# Substitutions in a minibinder against a Phaeovulum glutaredoxin domain protein

The binder covers a mixed surface on a glutaredoxin domain-containing protein from Phaeovulum sp.: the N-terminal loop, a largely nonpolar patch of strands, and the edges of two helices. The binder is 94 residues long and initially meets this surface mainly through its third and fourth helices.

Target sequence: MATTKIDIYTRPGCGYCVAAKRLLVQHNLPFKEYDLSIPEHADALHQRAPQARTVPQIFVGALHIGGFDNLNQKLSGRQDKPQ

Starting binder: QFWLLRAFERILSLDRETQEREIQRLRRLFRRARERLSDPSLRRRLDQYIEVLRELREELRQGRGASSALRILMSLVSEDFSPEELREIEAAVQ

The two are predicted to dock like this:
Amino acid sequence: MATTKIDIYTRPGCGYCVAAKRLLVQHNLPFKEYDLSIPEHADALHQRAPQARTVPQIFVGALHIGGFDNLNQKLSGRQDKPQ
Amino acid sequence: QFWLLRAFERILSLDRETQEREIQRLRRLFRRARERLSDPSLRRRLDQYIEVLRELREELRQGRGASSALRILMSLVSEDFSPEELREIEAAVQ
Repeated sequence: MATTKIDIYTRPGCGYCVAAKRLLVQHNLPFKEYDLSIPEHADALHQRAPQARTVPQIFVGALHIGGFDNLNQKLSGRQDKPQ
Repeated sequence: QFWLLRAFERILSLDRETQEREIQRLRRLFRRARERLSDPSLRRRLDQYIEVLRELREELRQGRGASSALRILMSLVSEDFSPEELREIEAAVQ
């Protein structure tokens, strides 16, 4: 069955990574987790987001959402972008 | 002000079957803009949304909800395209 492709790149022991996965589950958004301790996954993240320096990093298809704060903002109903 | 952003908001309020059809229409509008605009950076970004909208349409056809994914997409569109770029996209689909 086809699903919306959400990818999350994580590290072991990352609290924000746990929080991001919980948020995705709460919103019924299936995802694939890519553990960055695996070199192929780290290479893949670098190709997709060469400037990313933190975990988690989340994608919807080819579109880079960002980290936990970005995901939380987009899902919490705070959709305006105040400066 | 941008009808493109309002289209996402309108789709959020619709039932799943209607959402699927409206997402397909939105995808076609993105393809029309992509074909009419020459800026390679703009075309590449449009291609990404065209593909994600295809995936979302397939999720809706499988009976899954789309509200959270649509909110994410609307927010990304407002961030990825400048106001000038949004005007160019909207003009291209006229």

On the target, Ala2, Thr3 and Thr4 lie in the N-terminal loop, while Val60, Leu63 and Ile65 form the strand patch. His27, Lys74 and Leu75 are helical, and Leu29 lies in a loop.

All structures and effects described here are computed, not measured by experiment. Each round applies substitutions to the baseline, meaning the best binder so far, and is judged against it.

## Round 1

In the calculation, Leu76 to Phe appears to compromise binding. In helix 4, Leu76 rests against the target's Leu63, Ile65 and the side chain of Lys74. The variant yields no reliable model of the complex, so its contacts are unknown. Phe is also hydrophobic, but its larger, rigid ring may not fit where leucine does. The baseline keeps Leu76.

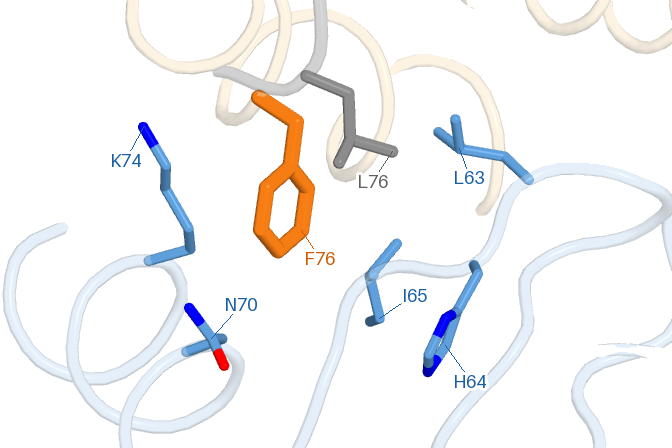
Leu76 to Phe near the target's Leu63, Ile65 and Lys74, with the old side chain gray, the new one orange and target residues blue. Here and below, any dashes link polar atoms that lie close in one sampled model; the text counts only contacts that most of the models share.

## Round 2

With Gln48 to Ile, Glu59 to Tyr and Ile72 to Glu, the binder is predicted to hold the target less firmly. In helix 3, Gln48 lies against the target's Ala62 and Leu63, and Glu59 meets its Thr3 and Thr4, hydrogen-bonding to the Thr4 backbone. Ile72, in helix 4, contacts the target's Ile65, Lys74 and Leu75.

The variant cannot be placed with confidence. A charge in the nonpolar surroundings of position 72 is a plausible cost, but the three changes cannot be separated. None is kept.

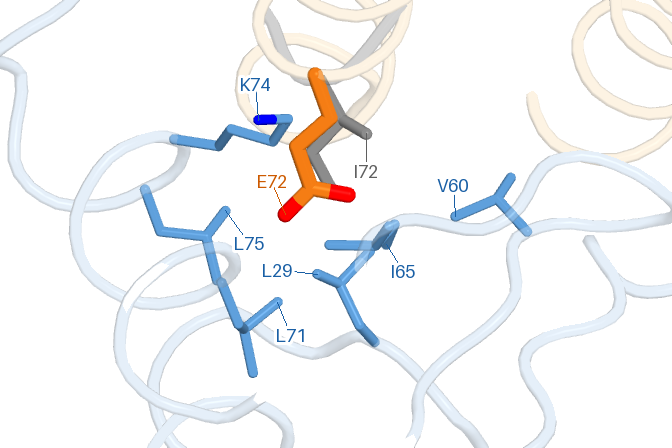
Ile72 to Glu, overlaid on the earlier design's pose, near the target's Ile65, Lys74 and Leu75.

## Round 3

Val52 to Ile is evaluated for its effect on binding, and the predicted call is unfavorable. Val52 reaches from helix 3 to the target's Val60 and Leu63. Isoleucine adds just one carbon, yet the variant has no dependable binding pose, which suggests little spare room here. Val52 stays.

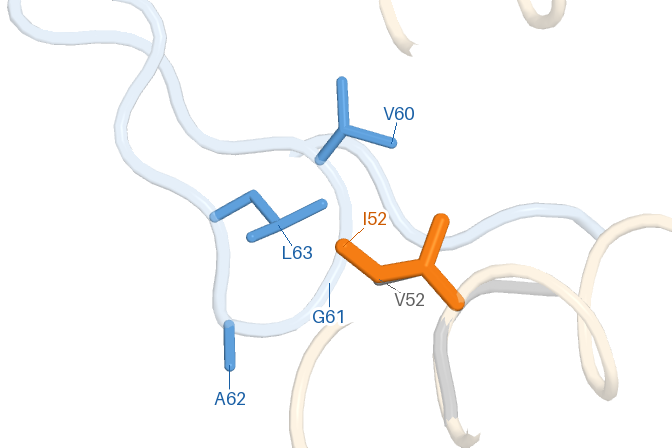
Val52 to Ile, overlaid on the earlier design's pose, near the target's Val60 and Leu63.

## Round 4

For Glu55 to Asp, the predicted binding outlook is strongly positive. Glu55, in helix 3, only grazes the target's Thr4 and Lys5, whereas Asp55 settles against its Thr3. The charge is unchanged, so the shorter, less flexible side chain may simply fit better beside the N-terminal loop. This small contact change does not fully explain so large a gain. Asp55 enters the baseline.

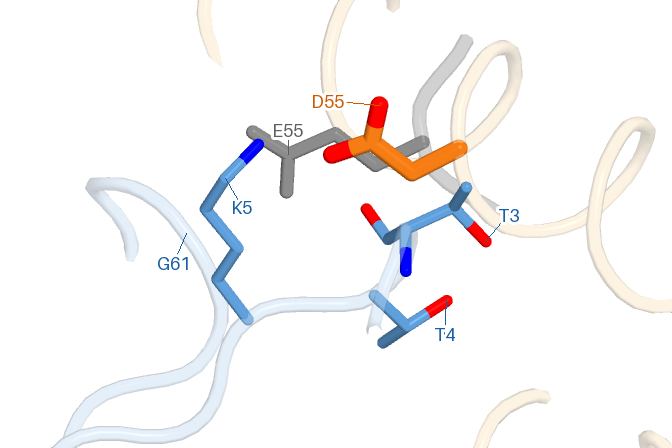
Glu55 to Asp near the target's Thr3, Thr4 and Lys5.

## Round 5

By the modelling, Gln48 to Tyr, Tyr49 to Glu and Glu59 to Tyr together appear to compromise binding severely. All three sit in helix 3. Gln48 and Tyr49 both contact the target's Leu63, and Glu59 now hydrogen-bonds to both the side chain and backbone of its Thr4.

No trustworthy complex emerges. Trading the Tyr49 ring for a carboxylate beside a leucine could be costly, although this round isolates no cause. The baseline stands.

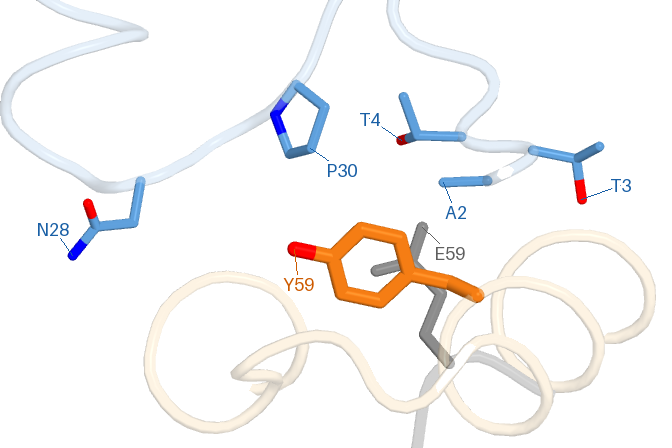
Glu59 to Tyr near the target's Ala2, Thr3 and Thr4.

## Round 6

With Ala69 to Met, the binder is expected to hold the target more firmly. Ala69, in helix 4, scarcely reaches the target's Leu29. Met69 extends to its Thr4, Ile6 and Val60, bridging the N-terminal loop and the strand patch. The long, flexible, nonpolar side chain probably fills space that alanine leaves empty. Met69 joins Asp55 in the baseline.

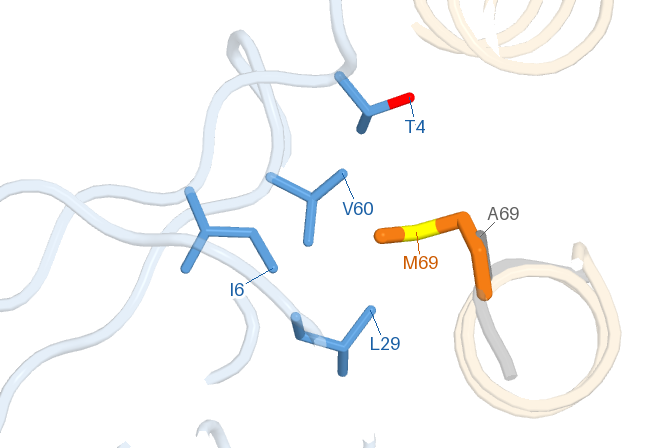
Ala69 to Met near the target's Thr4, Ile6, Leu29 and Val60.

## Round 7

Glu9 to Leu, Glu58 to Tyr and Ser75 to Asp are evaluated together, and the predicted call on binding is unfavorable. Position 9, in helix 1, has no consistent target contact with either residue. Position 58, in helix 3, shifts from the target's Met1 to its Ala2.

In helix 4, Asp75 still touches the target's Lys74 but lacks the hydrogen bond that Ser75 makes. An acid beside a lysine looks attractive, yet no salt bridge forms. Which change causes the decline is unresolved, and all are dropped.

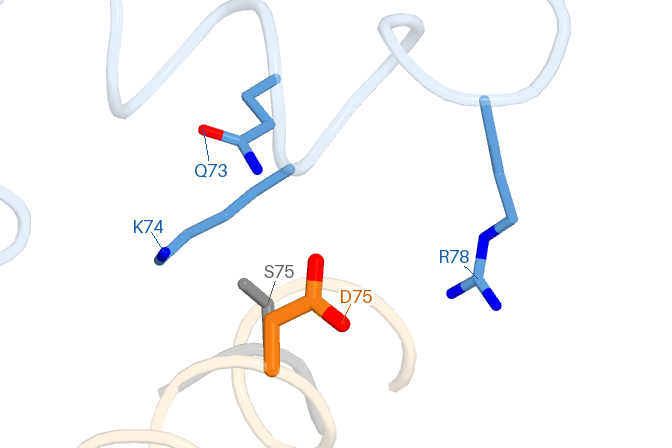
Ser75 to Asp near the target's Gln73, Lys74 and Arg78.

## Round 8

For Ile72 to Trp, the predicted binding outlook is strongly negative. Ile72 sits against the target's Ile65, Lys74 and Leu75, and replacing it leaves no credible pose. The bulky indole is probably too large for this site, despite being mostly nonpolar. Ile72 is retained.

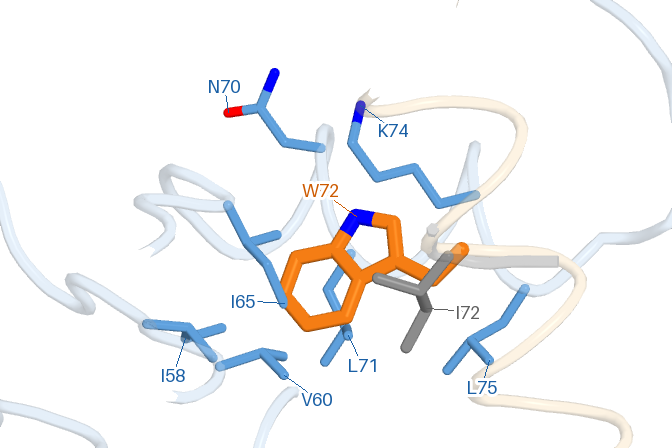
Ile72 to Trp, overlaid on the earlier design's pose, near the target's Ile65, Leu71, Lys74 and Leu75.

## Round 9

According to the prediction, Ser78 to Ile appears to be neutral for binding. Neither residue at this helix 4 position makes a lasting target contact, so the added nonpolar surface has no evident partner. Elsewhere, the binder's Glu58 picks up a contact with the target's Thr3, without a clear benefit. The baseline is unchanged.

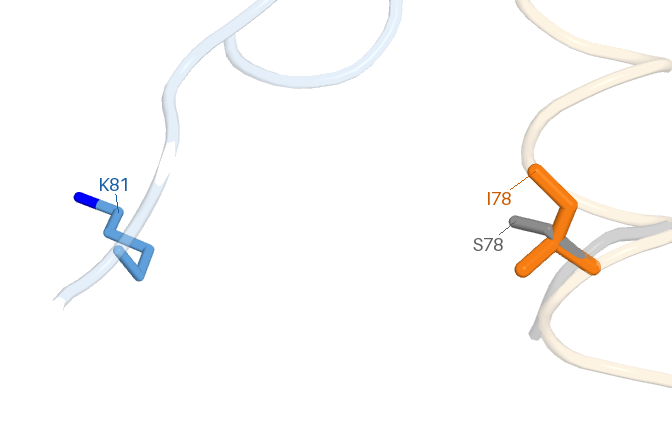
Ser78 to Ile, shown with the target's Lys81.

## Round 10

With Ile72 to Thr, the binder is predicted to hold the target far less firmly. Again, the contacts with the target's Ile65, Lys74 and Leu75 give way to an uncertain pose. Threonine shares isoleucine's branching but is smaller and polar. Together with the Trp result, this suggests that the site needs both the right volume and a nonpolar surface. Ile72 remains.

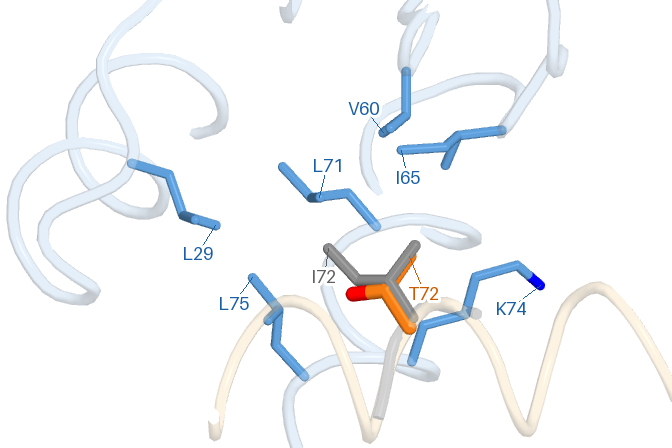
Ile72 to Thr, overlaid on the earlier design's pose, near the target's Ile65, Lys74 and Leu75.

## Round 11

Glu58 to Trp, Ser75 to Asp and Leu76 to Val are assessed as a set, and the computed call on binding is strongly unfavorable. Trp58 keeps the contact with the target's Met1 and adds Ala2, including a backbone hydrogen bond. Asp75 again lacks the hydrogen bond to the target's Lys74.

Val76 touches only that lysine, losing the target's Leu63 and Ile65. This retreat from the strand patch is a likely contributor, though it is not tested alone. Read alongside round 1, it suggests that leucine has a suitable reach and shape. Nothing is carried forward.

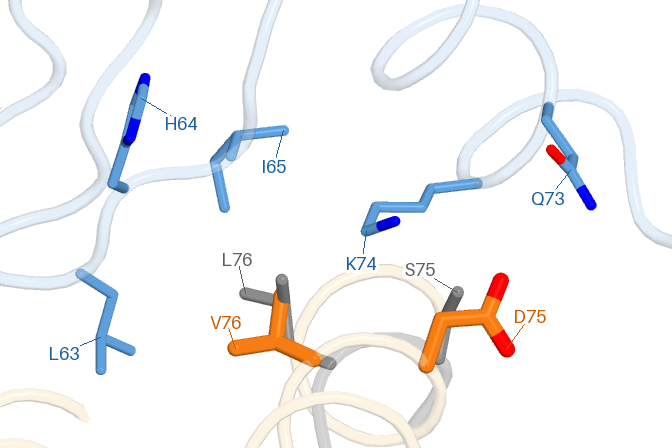
Leu76 to Val and Ser75 to Asp near the target's Leu63, Ile65 and Lys74.

## Round 12

For Leu56 to Val, Glu58 to Phe and Ser75 to Asp, the predicted binding outlook is negative. Position 56, in helix 3, only brushes the target's Thr4 before and after, while position 58 moves from its Met1 to Ala2. Two hydrogen bonds disappear: from position 75 to the target's Lys74, and from the binder's Glu59 to the target's Thr4 side chain.

Rounds 7, 11 and 12 all pair Asp75 with an aromatic residue at 58, so neither can be blamed separately. The baseline stays as it is.

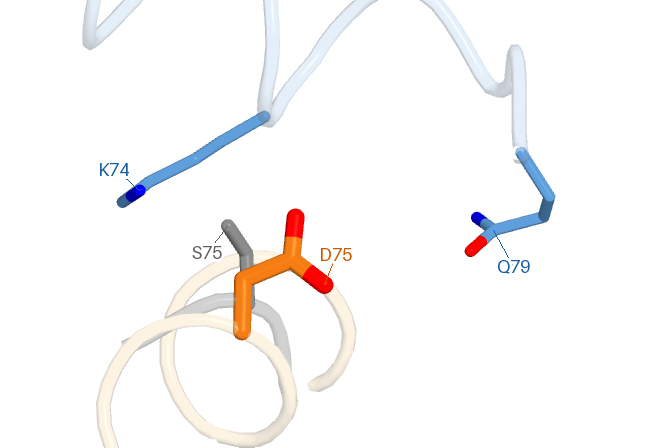
Ser75 to Asp near the target's Lys74 and Gln79.

## Round 13

In the model, Gln48 to Ala appears to leave binding about the same. Ala48 gives up the target's Ala62 but still touches its Leu63. The outer part of the glutamine side chain therefore seems to contribute little. With no gain, the baseline keeps Gln48.

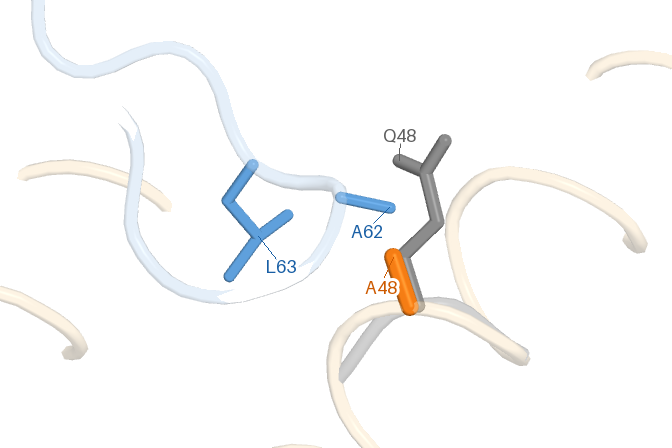
Gln48 to Ala near the target's Ala62 and Leu63.

## Round 14

With Glu59 to Leu, Ser68 to Ala and Leu73 to Arg, the binder is expected to hold the target much less firmly. Leu59 cannot reproduce Glu59's side-chain hydrogen bonding to the target's Thr4. In helix 4, Ser68 contacts the target's His27 and Leu29, and alanine lacks the hydroxyl for its hydrogen bond to His27. Leu73 only skims the target's Leu63, but arginine would bring a charge near that nonpolar patch.

The variant's placement is too uncertain to distinguish these possibilities, and the set is discarded.

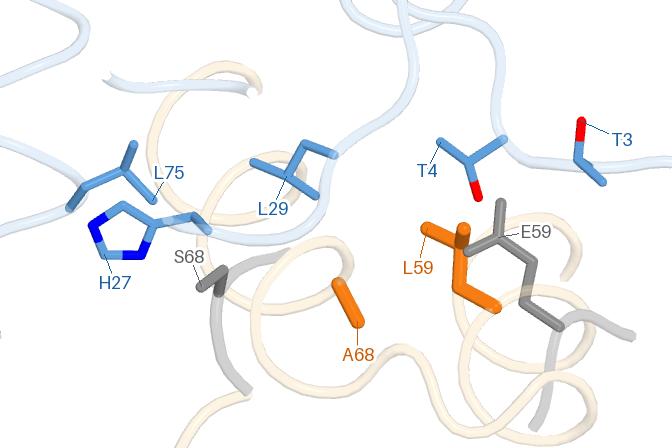
Glu59 to Leu and Ser68 to Ala, overlaid on the earlier design's pose, near the target's Thr3, Thr4, His27 and Leu29.

## Round 15

Pro83 to Asn is evaluated for its effect on binding, and the predicted call is neutral. This helix 5 position makes no persistent target contact with either side chain, consistent with its lying outside the interface. Pro83 stays.

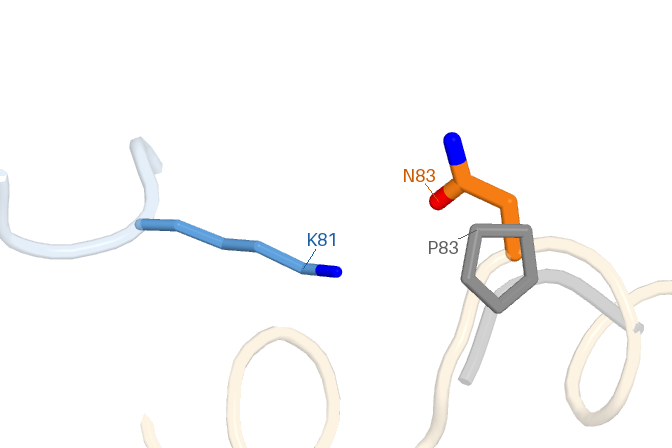
Pro83 to Asn, shown with the target's Lys81.

## Round 16

For Glu59 to Tyr, the predicted binding outlook is neutral. Tyr59 abandons the target's Thr3 and Thr4, including the hydrogen bonds, and lies against its Leu29 and Pro30 instead. The binder's Met69 also gains the target's Leu29, while Val52 loses its Leu63.

New nonpolar packing may offset the lost polar contacts. This points toward the other substitutions in rounds 2 and 5 as the trouble, although those rounds use earlier baselines. Tyr59 is not adopted.

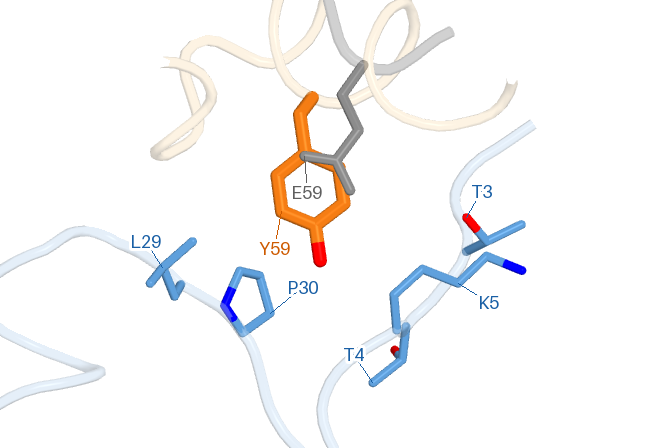
Glu59 to Tyr near the target's Thr3, Thr4, Leu29 and Pro30.

## Round 17

In the calculation, Glu59 to Asp, Ser75 to Gly and Ser78 to Ile together appear to boost binding. Asp59 contacts the target's Ala2 and Thr3 and hydrogen-bonds to the backbones and side chains of both Thr3 and Thr4. The binder's Leu56 backbone adds another hydrogen bond to that Thr4. A short carboxylate seems well matched to this run of hydroxyls and amides.

Gly75 only grazes the target's Lys74 and Gln79, and the binder's Ile72 loses contact with that lysine, so the Ser75 hydrogen bond is dispensable here. Ile78 now meets the target's Lys81 and Pro82, unlike in round 9, possibly because glycine allows a closer approach. The gain belongs to the combination, and all three enter the baseline.

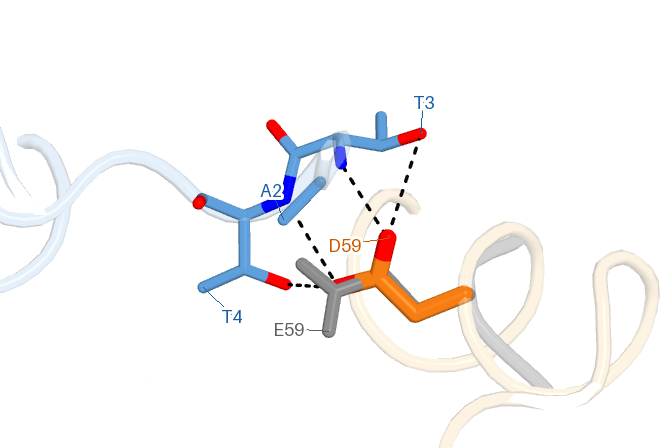
Glu59 to Asp near the target's Ala2, Thr3 and Thr4.

## The resulting design

The best design is that of round 17, carrying Asp55, Asp59, Met69, Gly75 and Ile78. It is predicted to bind far better than the starting binder, with a confidently modelled interface.

Final binder: QFWLLRAFERILSLDRETQEREIQRLRRLFRRARERLSDPSLRRRLDQYIEVLRDLREDLRQGRGASSMLRILMGLVIEDFSPEELREIEAAVQ

Its contacts extend to the target's C-terminal tail, where the binder's Phe2 and Leu5 lie against Pro82 and its Glu9 forms a salt bridge with Lys81.

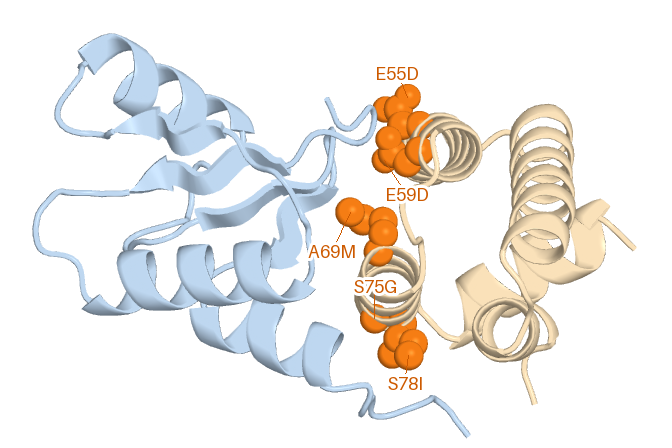
The final complex, with the target pale blue, the binder pale orange and side chains that differ from the start as orange spheres.

## What this target wants

The predictions favor closely fitted nonpolar side chains over the target's strand patch and neighboring Leu75: Val52, Met69, Ile72 and Leu76 on the binder. Position 69 benefits from more reach than alanine offers. The models argue against extra bulk at 52, 72 or 76, against a polar residue at 72 and, less certainly, against shortening 76.

Beside the target's Thr3 and Thr4, they favor short acidic residues. Asp55 has direct support, while Asp59 is supported only together with Gly75 and Ile78, and tyrosine is tolerated at 59 through different contacts.

The best model also retains the binder's Tyr49 against the target's Leu63, its Ser68 hydrogen bond to His27 and its Glu79 salt bridge to Lys74, although none is tested alone. Binder positions 48 and 83 accept alanine and asparagine, respectively. Pairing Asp75 with an aromatic residue at 58 is disfavored in every combination tried.